# Reading the interface of a minibinder for a Rhodothermus marinus protein

The target is a DNA polymerase beta domain protein region from Rhodothermus marinus, and the sequence used here may be a single domain of the protein. Its binding site lies along a helical stretch near the C-terminus, where hydrophobic side chains sit among charged ones. The binder is a helical minibinder of 84 residues. All structures and outcomes here come from computed predictions, not from measurements.

Target sequence: MDPLLSDREALMARLRPVLEARPEVVFALLFGSVARGQATPLSDVDVGIYTEQPLDLPELGGLVNELEQVAGRPVDVVELREALEQWPALAYEAVAHGKLIFCRDEDRWVDFKCRTFLAYFDTEPLRRMMRDAFLERLKKGQLAERRYAGIPPSS

Starting binder sequence: PDPHVRRIFELYARGEASVESALKVSAFFFAVNNPGVTEDQAERLLEALERNKDRFREAYEAGADAEEFLRIFQEVWEEVLAED

Predicted starting complex, target first:
Amino acid sequence: MDPLLSDREALMARLRPVLEARPEVVFALLFGSVARGQATPLSDVDVGIYTEQPLDLPELGGLVNELEQVAGRPVDVVELREALEQWPALAYEAVAHGKLIFCRDEDRWVDFKCRTFLAYFDTEPLRRMMRDAFLERLKKGQLAERRYAGIPPSS
Amino acid sequence: PDPHVRRIFELYARGEASVESALKVSAFFFAVNNPGVTEDQAERLLEALERNKDRFREAYEAGADAEEFLRIFQEVWEEVLAED
């Protein structure tokens, strides 16, 4: 497998300067199978961007080309405000399971997360969303270090 | 307070969320962003917020801002903690 597909931090470090060079990009996410650690050799790199104004087609094409050059593989770019309007499940995937590449404005990032969760709430049982989040917390604790006294018997 | 919980109540104050969605999504962010909150406590918080829905609705009609909603939220959370 391509080493960049299995090393998300290295991939994001390559993508970041291209995205940060564009002042209209407020924040960007790596999402999809690569962000979830589920990439295959056929996986594309999925990047979500939040922009001050929508990019026109030439601007978007230029961004995609530069991202593909640094990633060494196909990159799909999604404008996150448009995705929230047209494909709320895609926006939720990016926000809930994605990784932040960079962010210029924390308030806008927080606002977008909140709006995405409010819009998606009726399409996924809240209990399942919480369960998934708590399971992710447990996995991180197990990778960092285990303490016998702190591990619940039923886990 | 958690900035996502605050933003949810800012959106609620502006009429951009229902009371049901605001309470459920704020509980989600509170629970997952506070490492001391257990899954059982998160479930009890959701139930307690539902029981207190009218407090949030009445405050909204009275023109409350996010700080008032956060105060009510914190009081409800303290009730959950007192049950243990």

In the starting model, binder helix 1 lays H4, R7, I8 and L11 along the target between V110 and L118. Helix 2 brings V25, F28 and F29 to the surface around target F117. The end of that helix, the following loop and helix 3 reach farther along the target, toward R131, F134 and R137.

Each trial makes one or more substitutions in the parent, meaning the best design so far, and is judged against it. Substitutions always refer to the binder.

## Helix 2 and its flanking regions

In trial 1, incorporating A17M and E39Q is predicted to reduce affinity. Binder position 17, in the loop after helix 1, touches target L118 as either alanine or methionine. In helix 3, glutamine keeps the contact that E39 makes with target F134 but, lacking a charge, gives up the salt bridge to target R131. Either the extra bulk in the loop or the lost charge could be responsible, and this trial cannot separate them. The starting design remains the parent.

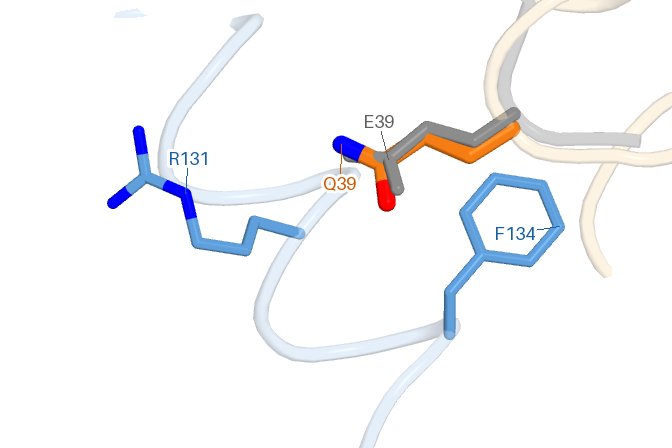
E39Q beside target R131 and F134, with the old side chain in gray, the new one in orange and target residues in blue. Only one of the repeated predictions is pictured each time, with dashes for its possible hydrogen bonds; some don't hold up in repeat predictions, and the text doesn't count them.

In trial 2, the predicted effect of V25E on binding is strongly negative. Binder V25, in helix 2, rests against target F117, L118 and F121. Glutamate reaches the same residues and target C114 as well, but proximity alone does not make a contact favorable. The likely cost is that a carboxylate must shed water to enter a hydrophobic patch that offers no compensating charge. The parent keeps its valine.

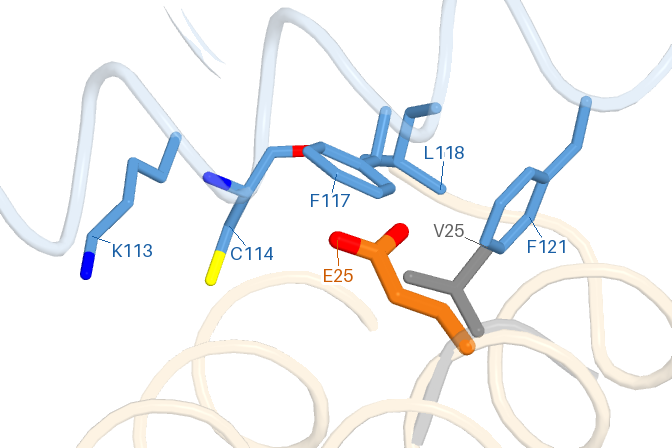
V25E among target K113, C114, F117, L118 and F121.

In trial 3, what P35D does to modelled binding is leave it about as it is. Binder P35, in the loop after helix 2, forms a backbone hydrogen bond with target R137. Aspartate only grazes that arginine, and the backbone hydrogen bond from binder V32 to it also disappears. Since these losses cost so little, the bonds to R137 probably contribute little. The substitution is not kept.

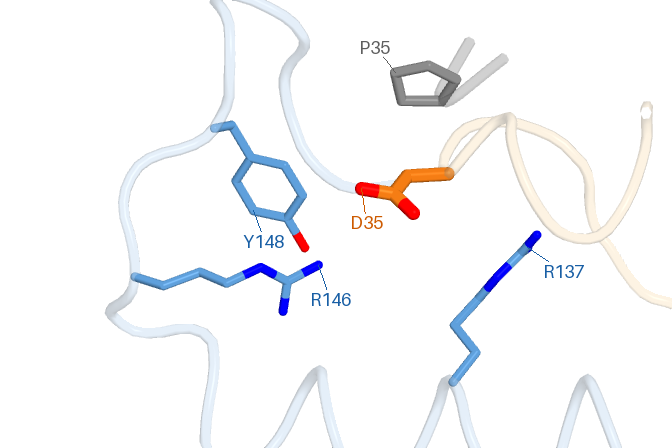
P35D with target R137, R146 and Y148.

In trial 4, the pair V37I and E39S seems to enhance predicted affinity. Loop position 37 loses its backbone hydrogen bond to target R137, and position 39 loses both its salt bridge to target R131 and its contact with F134. Elsewhere, binder S21 gains a hydrogen bond to target D122, while binder K24 leaves target F121. These contacts do not readily explain the gain, though they suggest that the outer edge of the site is dispensable. Both substitutions pass into the new parent.

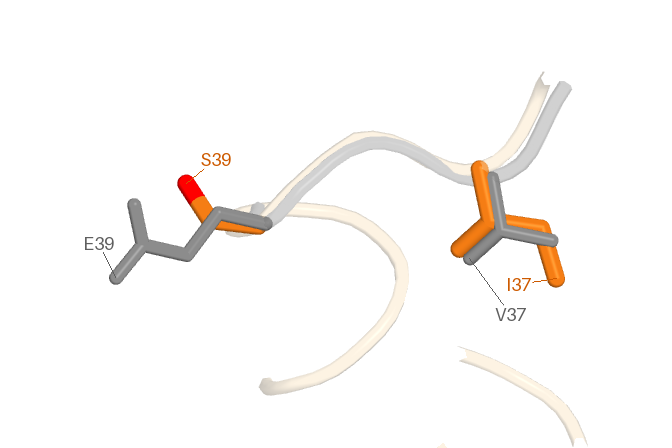
V37I and E39S, with the old binder laid onto the new pose and no target residue near enough to be drawn.

## Helix 1 and the loop that follows

If the binder is given P3A, L11A and A17P, as in trial 5, it is expected to bind the target much worse. Position 3 only brushes target V110 before and after. Binder L11 lies against target R115 and L118, whereas alanine reaches neither. Proline at 17 still touches L118, but the neighboring binder E16 loses its salt bridge to R115. Removing leucine's hydrophobic surface and constraining the loop with proline are both plausible causes. None of the three is kept.

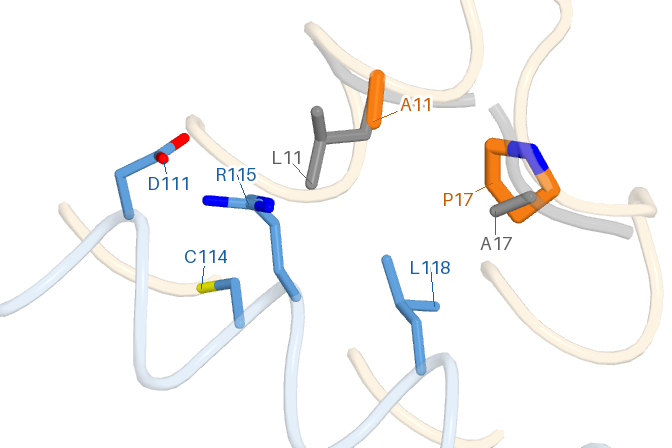
L11A and A17P near target D111, C114, R115 and L118.

In trial 6, incorporating H4A, A17L and S18H is predicted to reduce affinity sharply. In the parent, H4 contacts target V110, K113 and C114 and hydrogen bonds to K113. In the binder's loop, A17 meets target L118 and S18 hydrogen bonds to target D122. The variant cannot be placed reliably on the target, so there are no new contacts to interpret. Shrinking one interface residue while enlarging two others may spoil the fit in several ways. The parent stands.

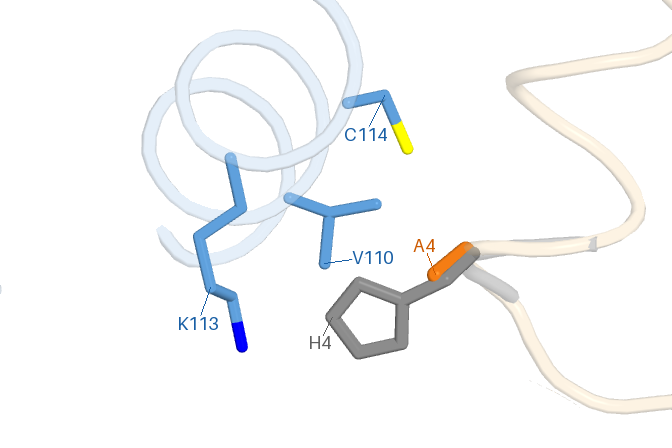
H4A beside target V110, K113 and C114, with the variant laid onto the parent's pose.

## The end of helix 2 and the start of helix 3

In trial 7, the computed effect of V32E on binding is positive. In this parent, V32 at the end of helix 2 has no consistent partner on the target, and the glutamate has none either, although the binder settles into a different position. The gain belongs to this single substitution, but direct contacts do not explain it. One possibility is that a negative charge suits a neighborhood containing several basic target residues. E32 is carried forward in the new parent.

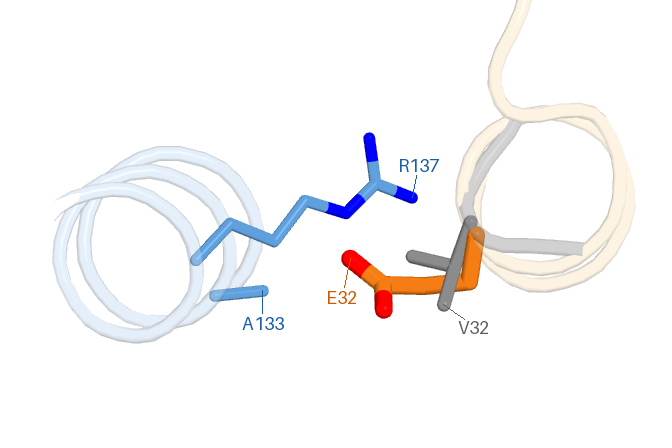
V32E with target A133 and R137, the old binder superimposed on the new pose.

In trial 8, what E32L, S39V and E43I do to predicted binding is weaken it greatly. None of the three parent residues holds a lasting contact with the target. In the repositioned variant, L32 still has none, V39 meets target F134 and I43 skims target R131. Each substitution trades a polar side chain for a hydrophobic one, and two remove negative charges, so the added contact may be poor compensation for lost solvation or electrostatic attraction. All three are dropped.

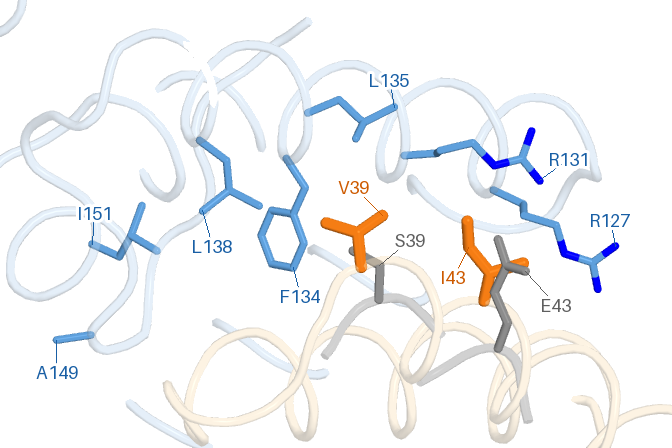
S39V and E43I near target residues including R127, R131 and F134.

In trial 9, S39E seems to leave computed affinity roughly intact. This restores the original glutamate in helix 3, but in the adjusted pose it only grazes target F134 and does not recover its salt bridge to R131. Serine has no regular contact to lose. In this background, the choice between the two appears to matter little, which cautions against crediting serine alone for trial 4. The parent retains S39.

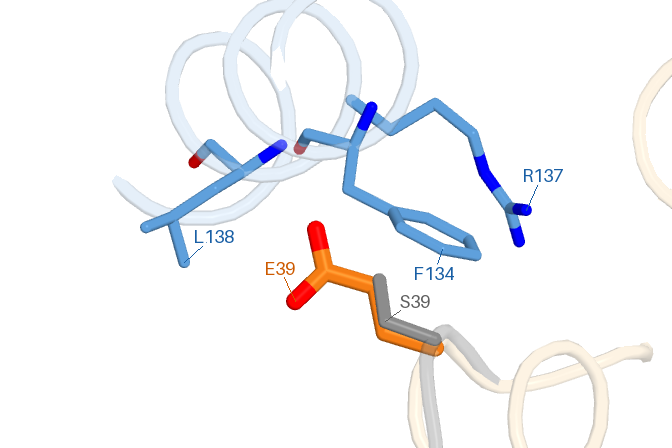
S39E with target F134, R137 and L138, the old binder overlaid on the new pose.

## Along the target helix from D107 to D122

If the binder is given L11A, A22R and E32D, as in trial 10, it is predicted to bind the target far worse. Alanine removes the side chain that covers target R115 and L118, arginine puts bulk and charge where binder A22 lightly touches L118, and aspartate shortens the acid at 32. No trustworthy arrangement of the complex emerges, so the cause is uncertain. L11A has now appeared in two large losses, which implicates it without isolating it. The parent is unchanged.

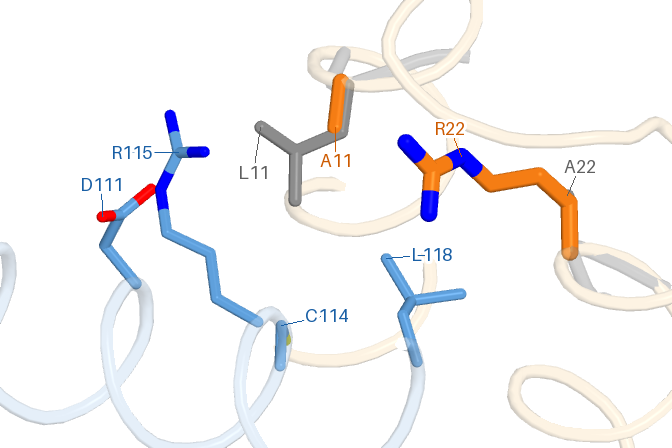
L11A and A22R near target D111, C114, R115 and L118, with the variant placed on the parent's pose.

In trial 11, incorporating R7M and S21P is expected to reduce affinity. Binder R7, in helix 1, forms a salt bridge with target D111, hydrogen bonds to the backbone of D107 and leans on C114. Methionine lies against target V110, D111 and C114 but makes neither polar interaction. In helix 2, proline at 21 rests on target F121, replacing serine's glancing contacts with L118, F121 and D122. Losing arginine's polar interactions is a reasonable explanation, though the proline may contribute. Neither is retained.

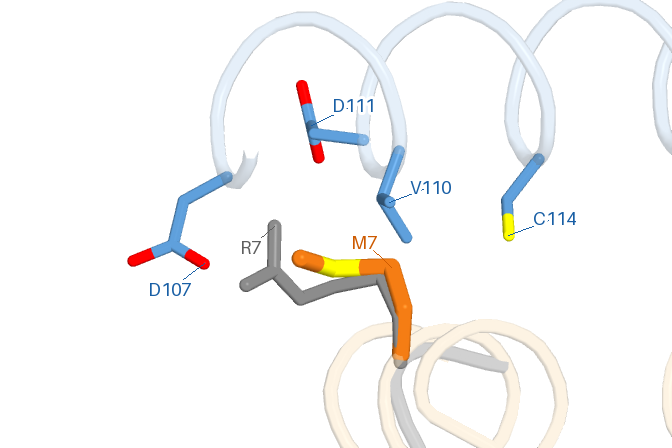
R7M facing target D107, V110, D111 and C114.

In trial 12, the modelled effect of R14K on binding is about neutral. Binder R14, at the end of helix 1, sits close to target R115, putting two positive charges side by side. The binder moves, but lysine is also positive and stays near R115, so any repulsion presumably persists. The trial therefore says nothing about removing the charge. R14 stays in the parent.

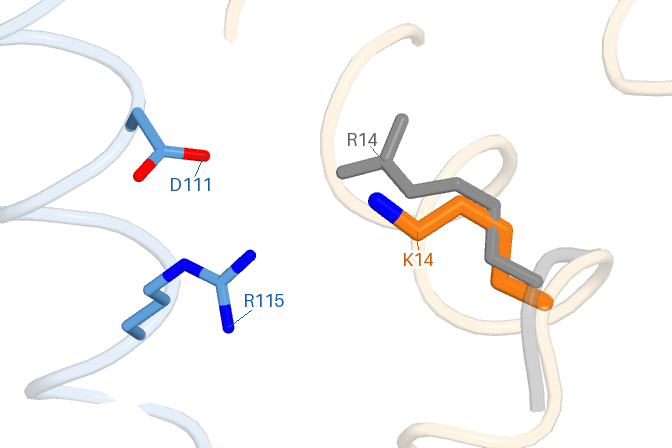
R14K next to target D111 and R115.

## The helix 2 face and its neighboring loops

In trial 13, what A22F and G36W do to computed binding is weaken it. Phenylalanine at 22 makes no more than the marginal contact with target L118 that alanine does. Tryptophan at loop position 36 just reaches target Y148, where glycine has no regular partner. Meanwhile the binder changes position, and its H4 loses the hydrogen bond to target K113. The large rings may disturb the fit while adding little useful surface, and both are discarded.

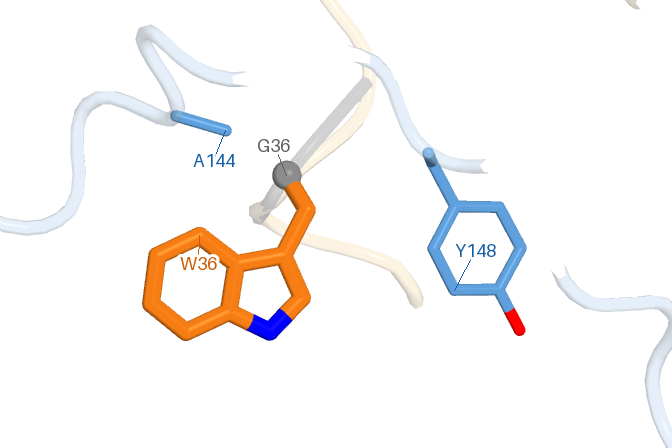
G36W near target A144 and Y148, with the old binder laid onto the new pose.

In trial 14, the combination of A17L, E32R and E43R seems to diminish predicted affinity. Leucine at 17 keeps the contact with target L118, R32 newly touches target A96 and hydrogen bonds to its backbone, and position 43 stays clear of the target. As the binder reorients, its F28 gains target F121, but L11 loses target R115 and V25 loses target F117. The two charge reversals or the bulkier loop residue could be drawing the helices out of place. The parent is kept.

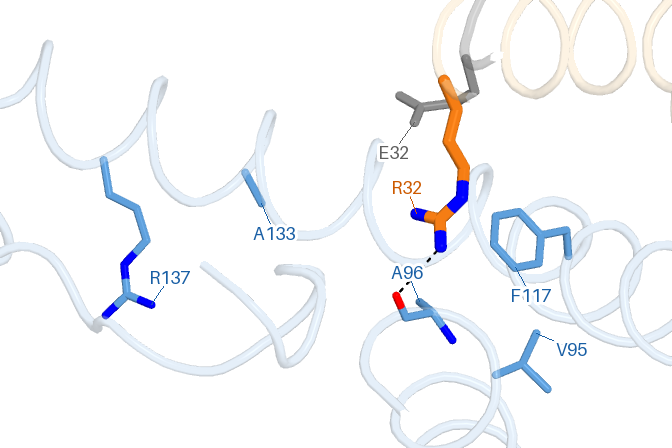
E32R among target V95, A96, F117, A133 and R137.

If the binder is given F29H, G36A and A42R, as in trial 15, it is expected to bind the target about as well as before. Binder F29, in helix 2, sits against target K113, C114 and F117. Histidine keeps K113 and F117 but loses C114, and binder I8 slips away from target L118. Positions 36 and 42 engage the target neither before nor after. A smaller, more polar ring thus appears tolerable at 29, at least in this company. The set is not adopted.

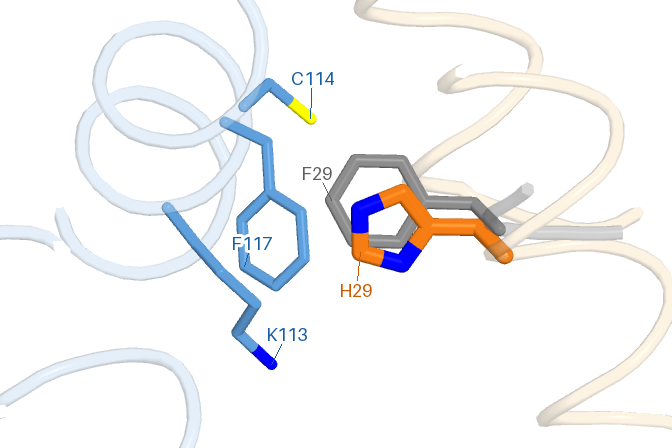
F29H beside target K113, C114 and F117.

## Where helices 1 and 2 meet target C114

In trial 16, incorporating R7A is predicted to reduce affinity greatly. Alanine still touches target C114, but the salt bridge to D111 and the hydrogen bond to the D107 backbone are gone, and the binder sits differently. With no other substitution present, this is direct evidence for the arginine's importance in the model. Its long chain and charged tip probably both count, which would fit the smaller loss in trial 11, where methionine preserves some of the length. The parent keeps R7.

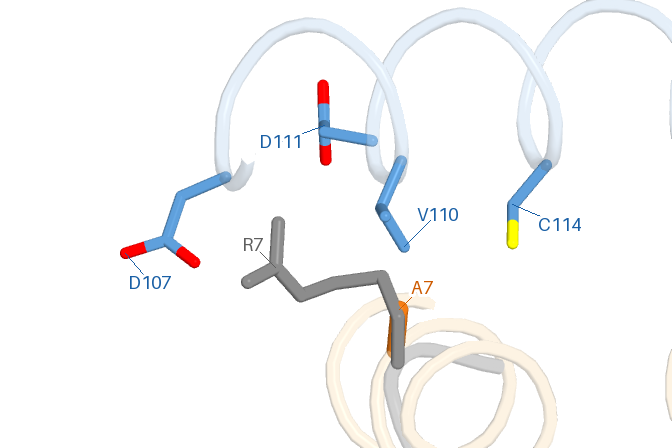
R7A with target D107, V110, D111 and C114.

In trial 17, the predicted effect of R7A, F29Y and A82E on binding is strongly negative. Alanine at 7 again lacks arginine's polar interactions and now only skims target V110 and C114. Tyrosine at 29 holds target F117 but loses K113 and C114, and binder I8 loses target L118. Position 82, in helix 4, has no persistent contact in either form. Given trial 16, R7A could account for a loss this large by itself, so little can be said of its companions. None is carried forward.

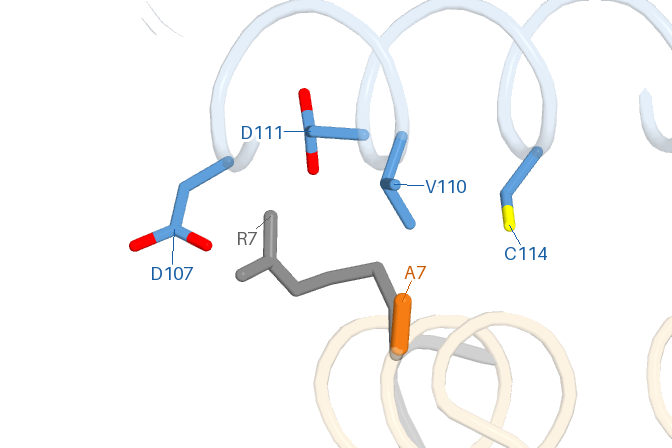
R7A in the triple variant, near target D107, V110, D111 and C114.

In trial 18, what F29Y alone does to modelled binding is weaken it. Once more the ring stays on target F117 but leaves K113 and C114 as the binder moves. Polarity alone is an unlikely explanation, since histidine appears tolerated here. More plausibly, the added hydroxyl makes the ring too long to sit where phenylalanine does. The parent retains F29.

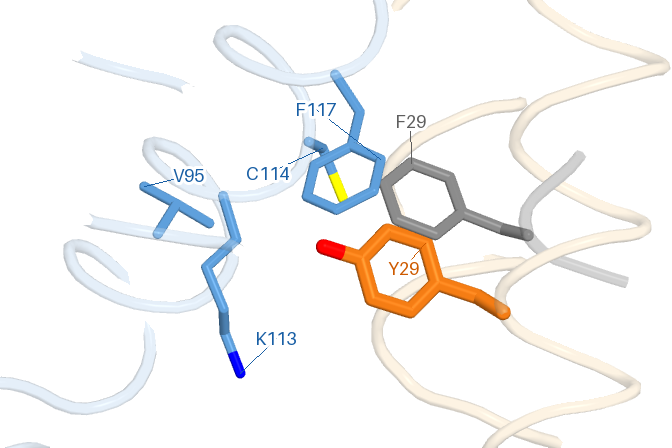
F29Y among target V95, K113, C114 and F117.

In trial 19, the combination of H4F, S21W and V25L seems to enhance computed affinity. Phenylalanine at 4 covers target V110, K113 and C114 as histidine does, without the hydrogen bond to K113. Tryptophan at 21 turns serine's glancing contacts into fuller ones with target F121 and D122. Leucine at 25 stays on target F117 and L118 and releases F121. In the resulting pose, binder E32 forms a salt bridge with target K113. Broader hydrophobic coverage and the new ion pair probably help, though no one substitution can take the credit. All three are kept.

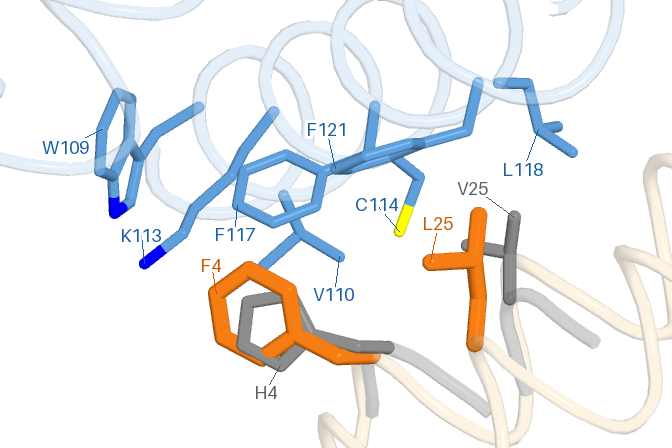
H4F and V25L with target residues including V110, K113, C114, F117, L118 and F121.

## The interface as a whole

The design from trial 19 is the best overall. It carries H4F, S21W, V25L, V32E, V37I and E39S, its interface is modelled with confidence, and it is predicted to bind far better than the starting design.

Final binder sequence: PDPFVRRIFELYARGEASVEWALKLSAFFFAENNPGITSDQAERLLEALERNKDRFREAYEAGADAEEFLRIFQEVWEEVLAED

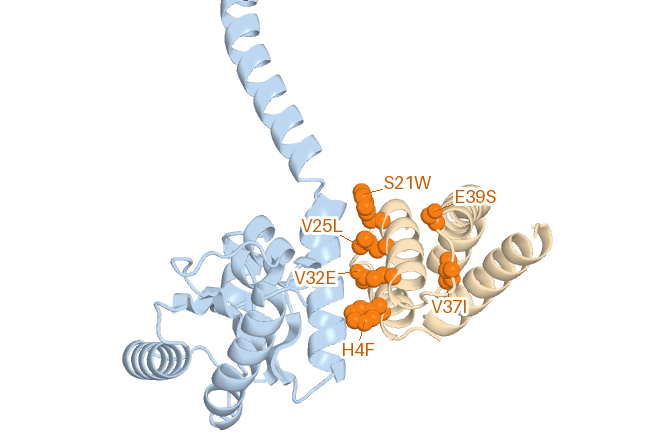
The whole final complex, with the target in pale blue, the binder in pale orange and side chains that differ from the start as orange spheres.

The predictions favor a binder whose first two helices cover the target helix from D107 to D122. At the center, they favor hydrophobic and aromatic side chains: binder F4 and I8 around target C114, L11 and L25 around target L118, F28 and F29 on target F117, and W21 on target F121. Single substitutions argue against glutamate at 25 and tyrosine at 29. Support for F4, L11, W21 and L25 comes from grouped changes, while I8 and F28 are never varied.

Around that center, the predictions favor complementary polar groups. The clearest case is a long, positive arginine at binder position 7, which pairs with target D107 and D111 in the final model and should not be cut back to alanine. Glutamate is favored over valine at 32, where it ends up paired with target K113. Binder E16 and S18 add interactions with target R115 and D122, respectively, though neither is tested alone.

Alanine is the safer choice at binder position 17, since every variant that replaces it is predicted to bind worse, always alongside other substitutions. The contacts that helix 3 and the preceding loop initially make with target R131, F134 and R137 appear expendable, and the predictions give no encouragement to pursuing that edge with added hydrophobic contacts.